# Side-chain changes in a nanobody against a Pedobacter helix-turn-helix protein

The chosen site on this helix-turn-helix domain-containing protein from Pedobacter poses a mixed chemical problem. Nonpolar side chains lie among hydroxyl groups, positive charges and loop backbone, so a binder must cover the former without burying the latter unpaired.

Target sequence: MEISEIVTKADIKQLKEDIFEELRRNRFFGAKAPSKKEWLKSYEVCGLLSISKGTLSSYRRRGIVRYSKIGGLMYYKYEDIEALLLKK

Starting nanobody (VHH): QVQLQESGGGLVQAGGSLRLSCAASGSIRPLVYMGWYRQAPGKQRELLASITINGNTNYADSVKDRFTISRDNAKNTVYLQINSLKPEDTAVYYCNSEEFPIRDRPNIYWGQGTQVTVSS

Predicted structure:
């Protein structure tokens, strides 16, 4: 047996992390792990969804995107925005 | 290309009920909105009920106590339960849907319609 064929638990963990990092890069979130920011502002949502402020406003009024209004400002949970793109 | 197929229409006596179905096929992005409309001869098409991908519903005042919209996201199918039917409800019933846009261009699709006829 060639020694190079032995796979350790550390090798499997590293492969998992490499695959996960590649998936993050392909999700339009950049080369890093997703931001720890839990809440997004409207301009950040427009960038993530590739939509205009007008479309985002329409989606708020129509109940298509979840949001919270605090002091007249609109905030969006990152998790809710990501789920919108991943829903079938 | 999304295709919408309505079913469940037909002839029914006043006071009766029907359940309309609209199955969507061919979508590659989420269907963020599905709605039911009707159009009687000589009248404008009117929105009856809508449901979003989040399950938020909206109803026209004229039907909100008799009609119920629901959605099965796994089947991409929207339903309209129409109760206590009146001759005035006679119309062609249409579903539509909005697919999440590409480059801010929403794709909106319409079904061919299903006839509901309410006899007295």
């Amino acid at each position: 047996m060639e020694i190079s064929e032995i796979v350790t638990k550390a090798d499997i963990k590293q492969l998992k992390e490499d695959i996960f990092e590649e998936l993050r890069r392909n999700r339009f979130f950049g080369a890093k792990a997703p931001s720890k920011k839990e809440w997004l502002k409207s301009y950040e949502v427009c960038g993530l969804l590739s939509i205009s402020k007008g479309t985002l406003s329409s989606y708020r009024r129509r109940g298509i995107v979840r949001y919270s209004k605090i002091g007249g400002l609109m905030y969006y949970k990152y998790e809710d925005i990501e789920a919108l793109l991943l829903k079938k | 290309q999304v295709q919408l197929q309505e079913s469940g229409g037909g002839l029914v006596q006043a006071g009766g009920s029907l359940r309309l179905s609209c199955a969507a096929s061919g979508s590659i992005r989420p269907l963020v909105y599905m709605g039911w409309y009707r159009q009687a001869p000589g009248k404008q098409r009117e929105l009856l009920a809508s449901i979003t991908i989040n399950g938020n519903t909206n109803y026209a005042d004229s039907v909100k106590d008799r009609f119920t919209i629901s959605r099965d996201n796994a089947k991409n199918t929207v339903y309209l339960q129409i109760n206590s039917l009146k001759p005035e409800d006679t119309a062609v019933y249409y579903c539509n849907s909005e697919e999440f846009p590409i480059r801010d261009r929403p794709n909106i699709y319409w079904g061919q319609g299903t006839q509901v006829t309410v006899s007295s």

All structures and binding effects described here come from computational prediction, and none is measured. Numbering runs sequentially along each chain, without an antibody numbering scheme.

The site comprises target helix residues L49, T55, Y59, R62, L84 and L85, and loop residues S50–S52, G63–R66, K87 and K88. Each round alters the baseline, the best design up to that point, and is compared with it.

## Round 1: N54→P, P101→A and D104→Y

With N54→P in CDR2 and P101→A and D104→Y in CDR3, the nanobody ranks far lower. In the baseline, N54 hydrogen-bonds to the backbone of target I64 and packs against target R66. P101 rests on target Y59, and D104 hydrogen-bonds to target S52 and T55. The variant has no reliable modelled pose, and the loss cannot be assigned to any one change.

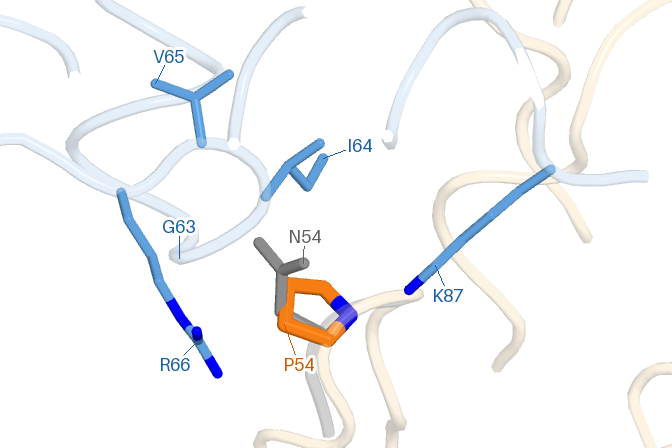
N54→P near target G63–R66 and K87, with the old side chain in gray, the new one in orange and target residues in blue. Throughout, dashed lines are the polar contacts of just the one model drawn; only those that persist from model to model count as bonds in the text.

## Round 2: V32→A

The CDR1 change V32→A is computed to be unfavorable. Valine packs against target I64, whereas the alanine variant cannot be placed with confidence. A lone methyl group probably falls short of this nonpolar partner.

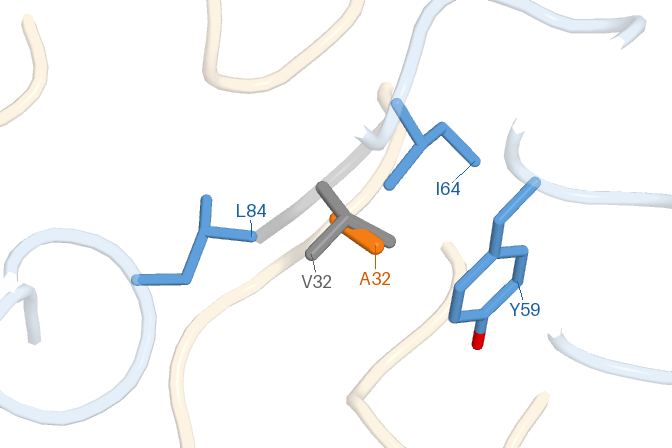
V32→A with target Y59, I64 and L84.

## Round 3: Y33→V, F100→L and R103→G

Combining Y33→V in CDR1 with F100→L and R103→G in CDR3 raises predicted affinity, and this design becomes the baseline. Y33 only grazes target R62 and I64, while valine packs on I64. F100 lies against target L49, Y59 and L85, and leucine keeps L49 and Y59 but exchanges L85 for I51.

R103 hardly reaches target S50. Glycine forms main-chain hydrogen bonds with the backbone of target S50 and S52 and with T55, suggesting a closer approach of the loop. Elsewhere, binder R29 gains a hydrogen bond to the target L49 backbone, binder P30 gains target L84 and L85, and binder T52 loses target G63. This round alone cannot divide the credit.

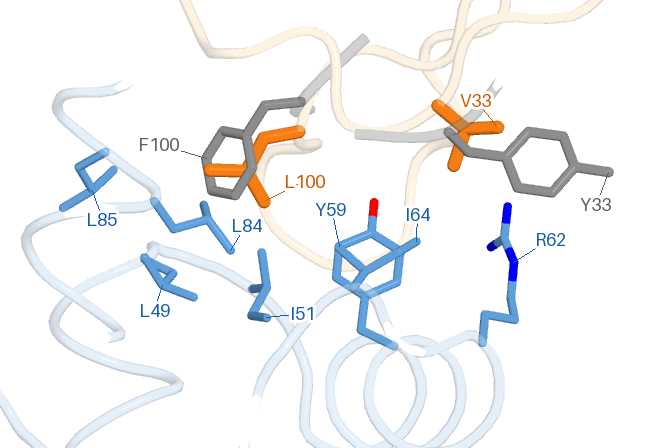
F100→L and Y33→V among target L49, I51, Y59, R62, I64, L84 and L85.

## Round 4: T52→W

T52→W in CDR2 is expected to give a much weaker binder. The threonine packs against target I64, and no dependable pose emerges with tryptophan. The indole ring is probably too large for the space beside this target loop.

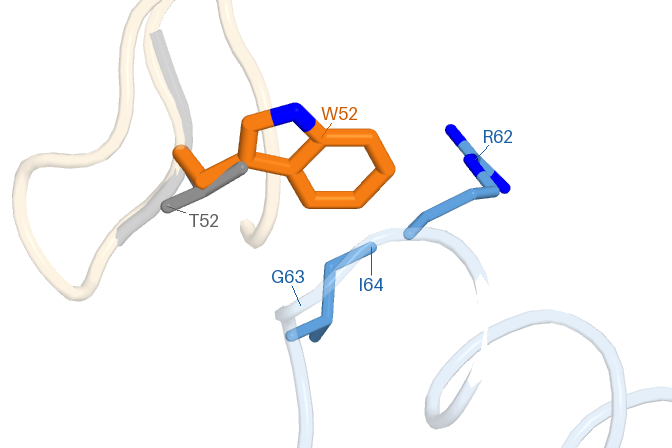
T52→W near target R62, G63 and I64, with the variant laid onto the earlier design's pose.

## Round 5: I53→G

Predicted affinity falls with I53→G in CDR2. Isoleucine packs on target K87, whose side chain offers a nonpolar stretch below its charge. Glycine removes that surface and may loosen the loop, either of which could explain why the variant's pose is uncertain.

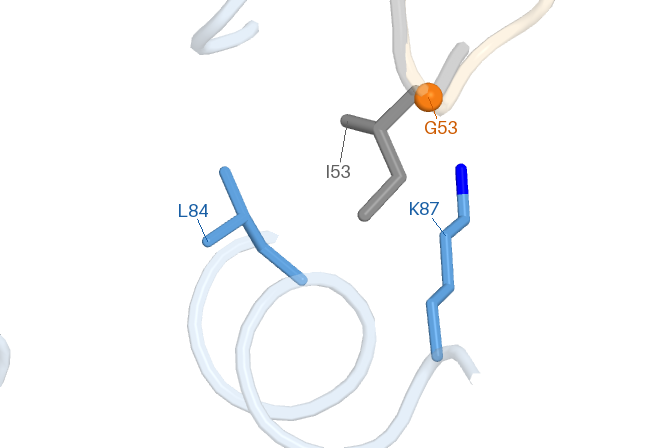
I53→G near target L84 and K87, with the variant overlaid on the earlier design's pose.

## Round 6: P30→V

P30→V in CDR1 ranks about level with the baseline, which stays in place. Proline covers target L84 and L85, and valine retains only L85. Binder V32, E98 and P101 also lose their contacts with target Y59. These losses carry little apparent cost, and valine, close to proline in size, seems an adequate substitute.

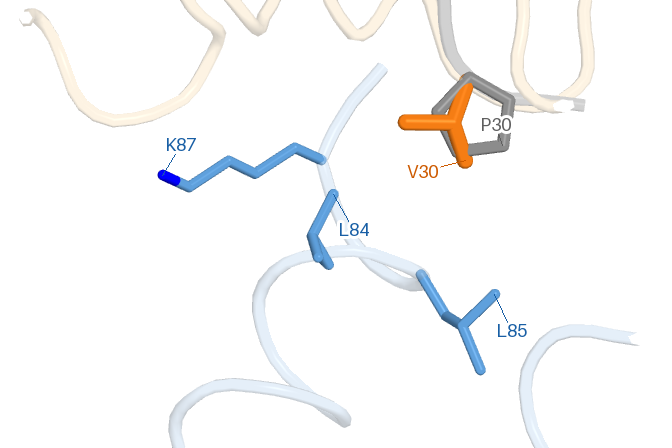
P30→V with target L84, L85 and K87.

## Round 7: R29→K

The CDR1 variant R29→K ranks lower. Arginine hydrogen-bonds to the backbone of target L49, while lysine merely brushes L49 and S50. Binder P30 also loses target L84, and binder V32 and E98 lose target Y59. Since the charge is conserved, the reach and hydrogen-bonding geometry of the guanidinium group probably matter here.

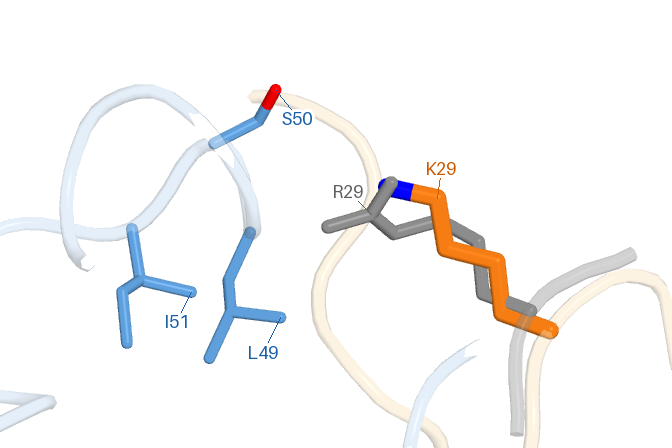
R29→K beside target L49, S50 and I51.

## Round 8: P30→I

P30→I is computed to be strongly unfavorable. Proline's packing on target L84 and L85 gives way to a complex with no trustworthy pose. Isoleucine exceeds the tolerated valine by just one carbon, which suggests a tight size limit.

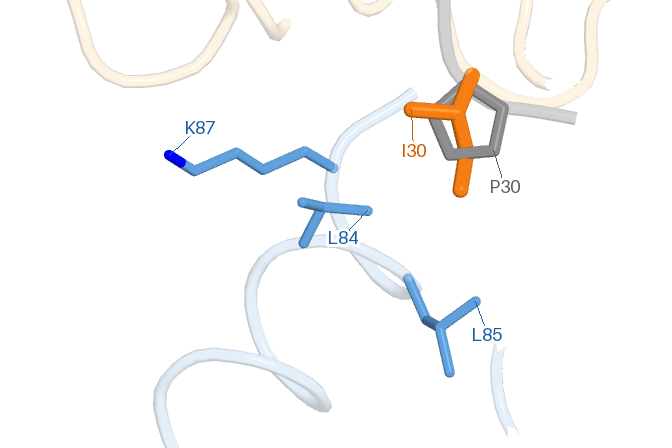
P30→I with target L84, L85 and K87.

## Round 9: P30→V, P101→F and G103→S

Predicted affinity falls sharply when P30→V, P101→F and G103→S are made together. In the baseline, P30 meets the target's leucine pair, P101 packs on target I51, T55 and Y59, and G103 bonds to target S50, S52 and T55. The variant is not confidently docked. Because P30→V is neutral alone, added bulk in CDR3 is the likelier cause, although the changes at 101 and 103 cannot be separated.

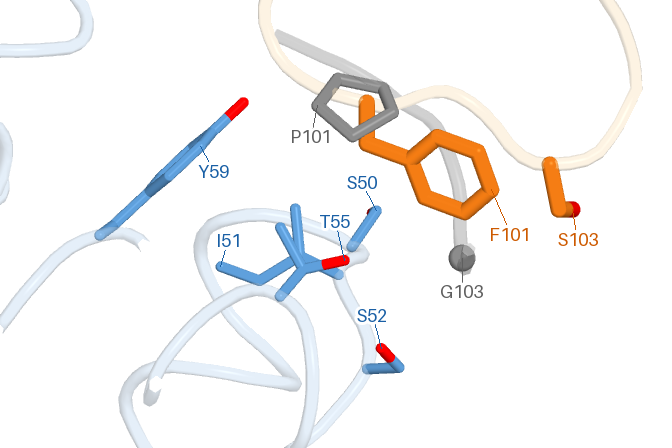
P101→F and G103→S near target S50–S52, T55 and Y59, with the variant laid onto the earlier design's pose.

## Round 10: P101→A

P101→A alone is expected to make a stronger binder and is carried forward. Proline packs on target I51, T55 and Y59, whereas alanine makes a main-chain hydrogen bond to Y59. Replacing proline frees a backbone NH, which plausibly allows this bond.

The gain comes even though binder P30 loses target L84 and binder V32 and E98 lose target Y59, so those same losses are unlikely to explain round 7. It also points away from alanine as the cause in round 1, although the background differs.

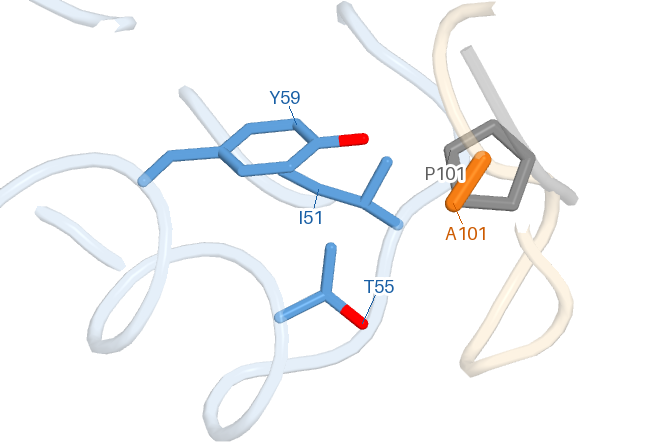
P101→A with target I51, T55 and Y59.

## Round 11: D104→G

With D104→G, the design ranks far below the baseline. The aspartate hydrogen-bonds to target S52 and T55, whose hydroxyls suit a carboxylate. Glycine makes only glancing contact with target S50, and binder T52 loses its packing on target I64. The loss of a polar anchor, perhaps compounded by a floppy pair of adjacent glycines, may shift the whole nanobody.

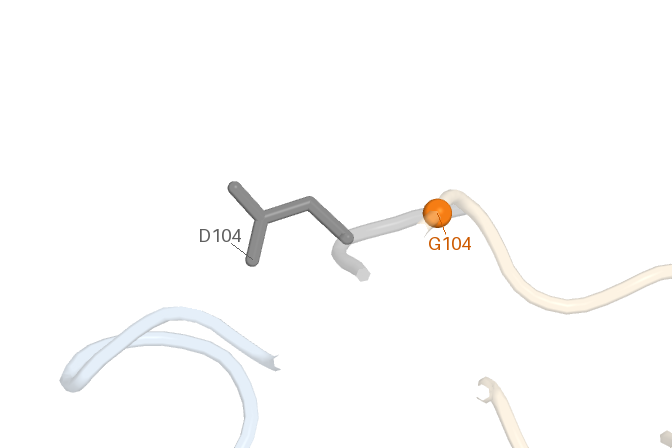
D104→G with the old binder laid onto the new pose, where no target residue is close enough to be drawn.

## Round 12: D104→F

D104→F lowers predicted affinity. The hydrogen bonds to target S52 and T55 disappear, and phenylalanine finds no consistent contact in their place. As both removing and enlarging this side chain cost something, the position appears to need aspartate's polar chemistry.

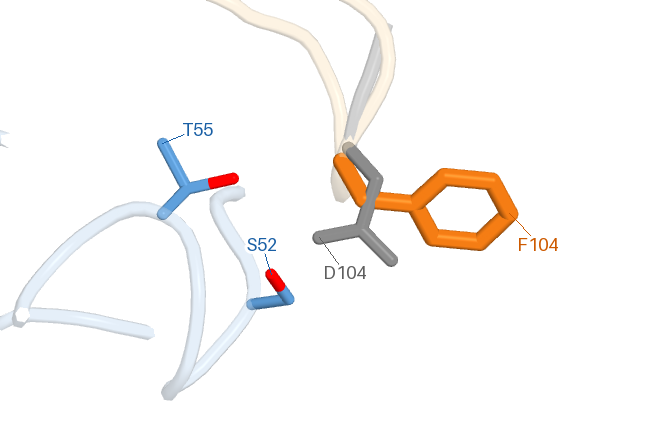
D104→F with target S52 and T55.

## Round 13: V33→E, T52→E and L100→V

The combination of V33→E, T52→E and L100→V is expected to be a far weaker binder. Baseline V33 and T52 both pack on target I64, and L100 packs on target Y59. No convincing pose is obtained for the variant. Carboxylates crowded around an isoleucine could be costly despite the nearby target R62, but the shorter side chain at 100 may also contribute.

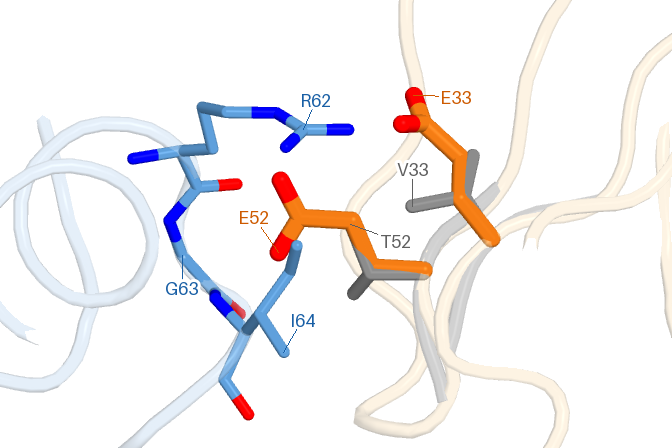
T52→E and V33→E near target R62, G63 and I64, with the variant overlaid on the earlier design's pose.

## Round 14: G103→R

G103→R, which restores the starting residue, is computed to be highly unfavorable. Arginine keeps the backbone pairing with target S50 but loses glycine's bonds to target S52 and T55. Binder D104 gains a bond to the target S52 backbone, yet binder R29 loses target L49 and binder P30 loses target L85.

This reversal isolates one change from round 3 and supports a substantial role for glycine. Lacking a side chain, it probably lets CDR3 adopt a shape that lies close along the target.

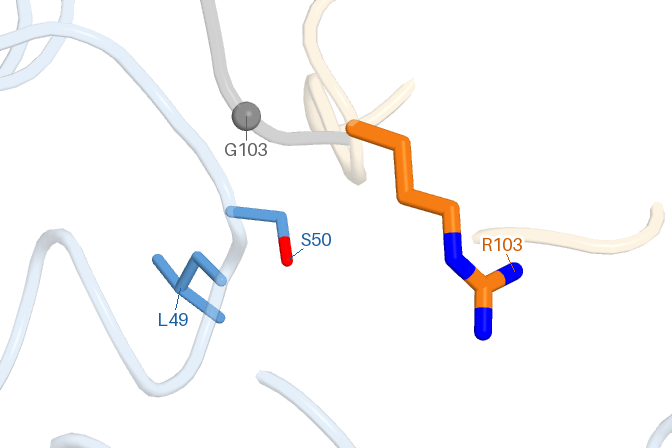
G103→R near target L49 and S50, with the old binder laid onto the new pose.

## Round 15: P30→F

P30→F ranks much lower. Proline packs on target L85 in this baseline, and the phenylalanine variant lacks a well-defined pose. Together with the valine and isoleucine results, this suggests that only a compact side chain fits, however nonpolar the surroundings.

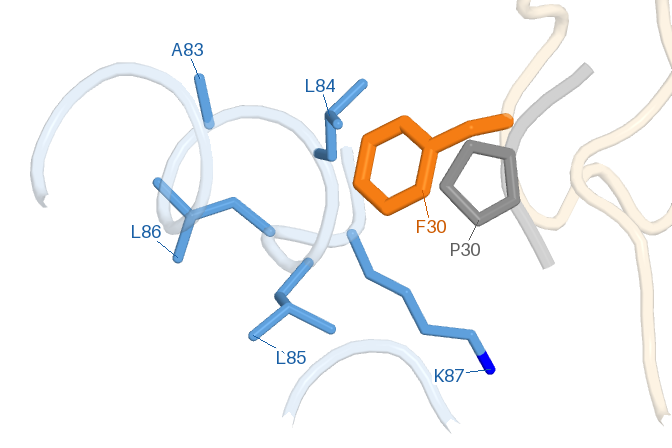
P30→F beside target A83–K87.

## Round 16: S27→T, V33→F and N54→D

Together, S27→T and V33→F in CDR1 and N54→D in CDR2 produce a large fall in predicted affinity. Baseline S27 hydrogen-bonds to target K87, and V33 packs on target I64. N54 hydrogen-bonds to the backbone of target G63 and I64 and rests against R66. The variant's placement is unresolved. An oversized ring at 33 or a carboxylate facing backbone carbonyls could be responsible, but no change is isolated.

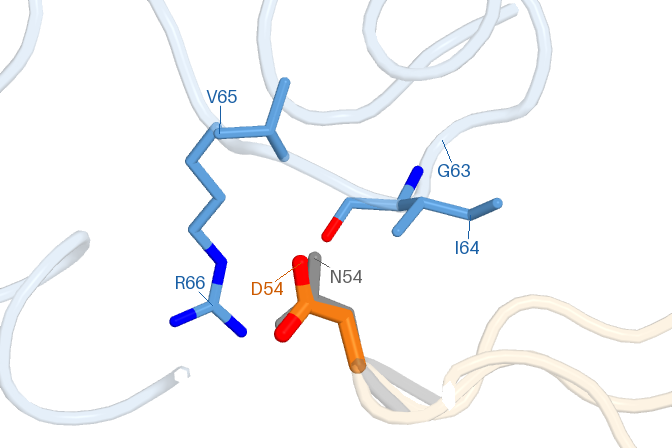
N54→D near target G63–R66, with the variant laid onto the earlier design's pose.

## Round 17: N54→L

N54→L ranks higher and becomes the baseline. Leucine gives up asparagine's hydrogen bonds to the backbone of target G63 and I64 and packs along target I64, V65 and R66. Binder P30 and L100 gain contact with target L84, while binder I53 loses L84 and binder N56 loses its bond to the target G63 backbone.

Nonpolar coverage seems to be worth more here than the polar bonds it replaces. Their loss alone is therefore unlikely to explain rounds 1 and 16.

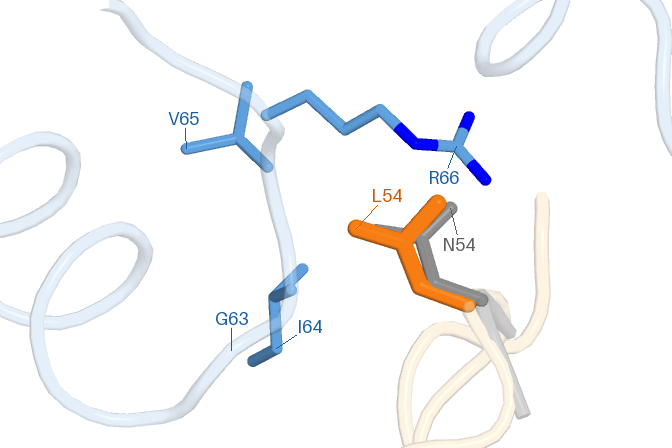
N54→L with target G63, I64, V65 and R66.

## The resulting design

The best design is that of round 17, carrying Y33→V, N54→L, F100→L, P101→A and R103→G. It is expected to be a far stronger binder than the starting nanobody, and its interface is predicted with confidence.

Final sequence: QVQLQESGGGLVQAGGSLRLSCAASGSIRPLVVMGWYRQAPGKQRELLASITILGNTNYADSVKDRFTISRDNAKNTVYLQINSLKPEDTAVYYCNSEELAIGDRPNIYWGQGTQVTVSS

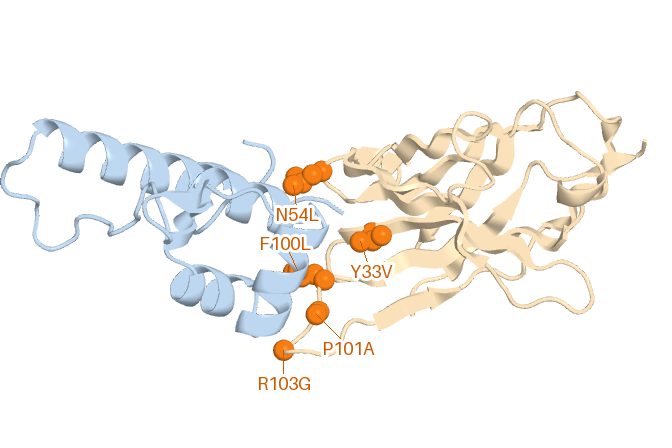
The whole final complex, with the target in pale blue, the binder in pale orange and side chains that differ from the start as orange spheres.

## What the predictions favor at this site

Around target S50–Y59, the predictions favor a CDR3 that binds largely through its main chain. Binder G103 bonds to target S50, S52 and T55, and A101 bonds to target Y59. Specific polar side chains complete this edge: binder D104 engages target S52 and T55, and binder R29 reaches the target L49 backbone. Binder E98 forms a salt bridge with target R62, and framework N76 bonds to the target K88 backbone, although neither is varied here.

Elsewhere, they favor compact or medium-sized, mostly aliphatic side chains. Binder V32, V33, T52 and L54 surround target I64, with leucine extending over V65 and R66. Binder P30 covers target L84 and L85, I53 rests on target K87, and L100 spans target Y59 and L84. The individual benefits of V33 and L100 remain unestablished.

The changes to avoid, by these predictions, are isoleucine or phenylalanine at binder position 30, tryptophan at 52, trimming of V32 or I53, lysine at 29, arginine at 103 and removal of the carboxylate at 104. Glutamates beside target I64 are also suspect, though they appear only in combination.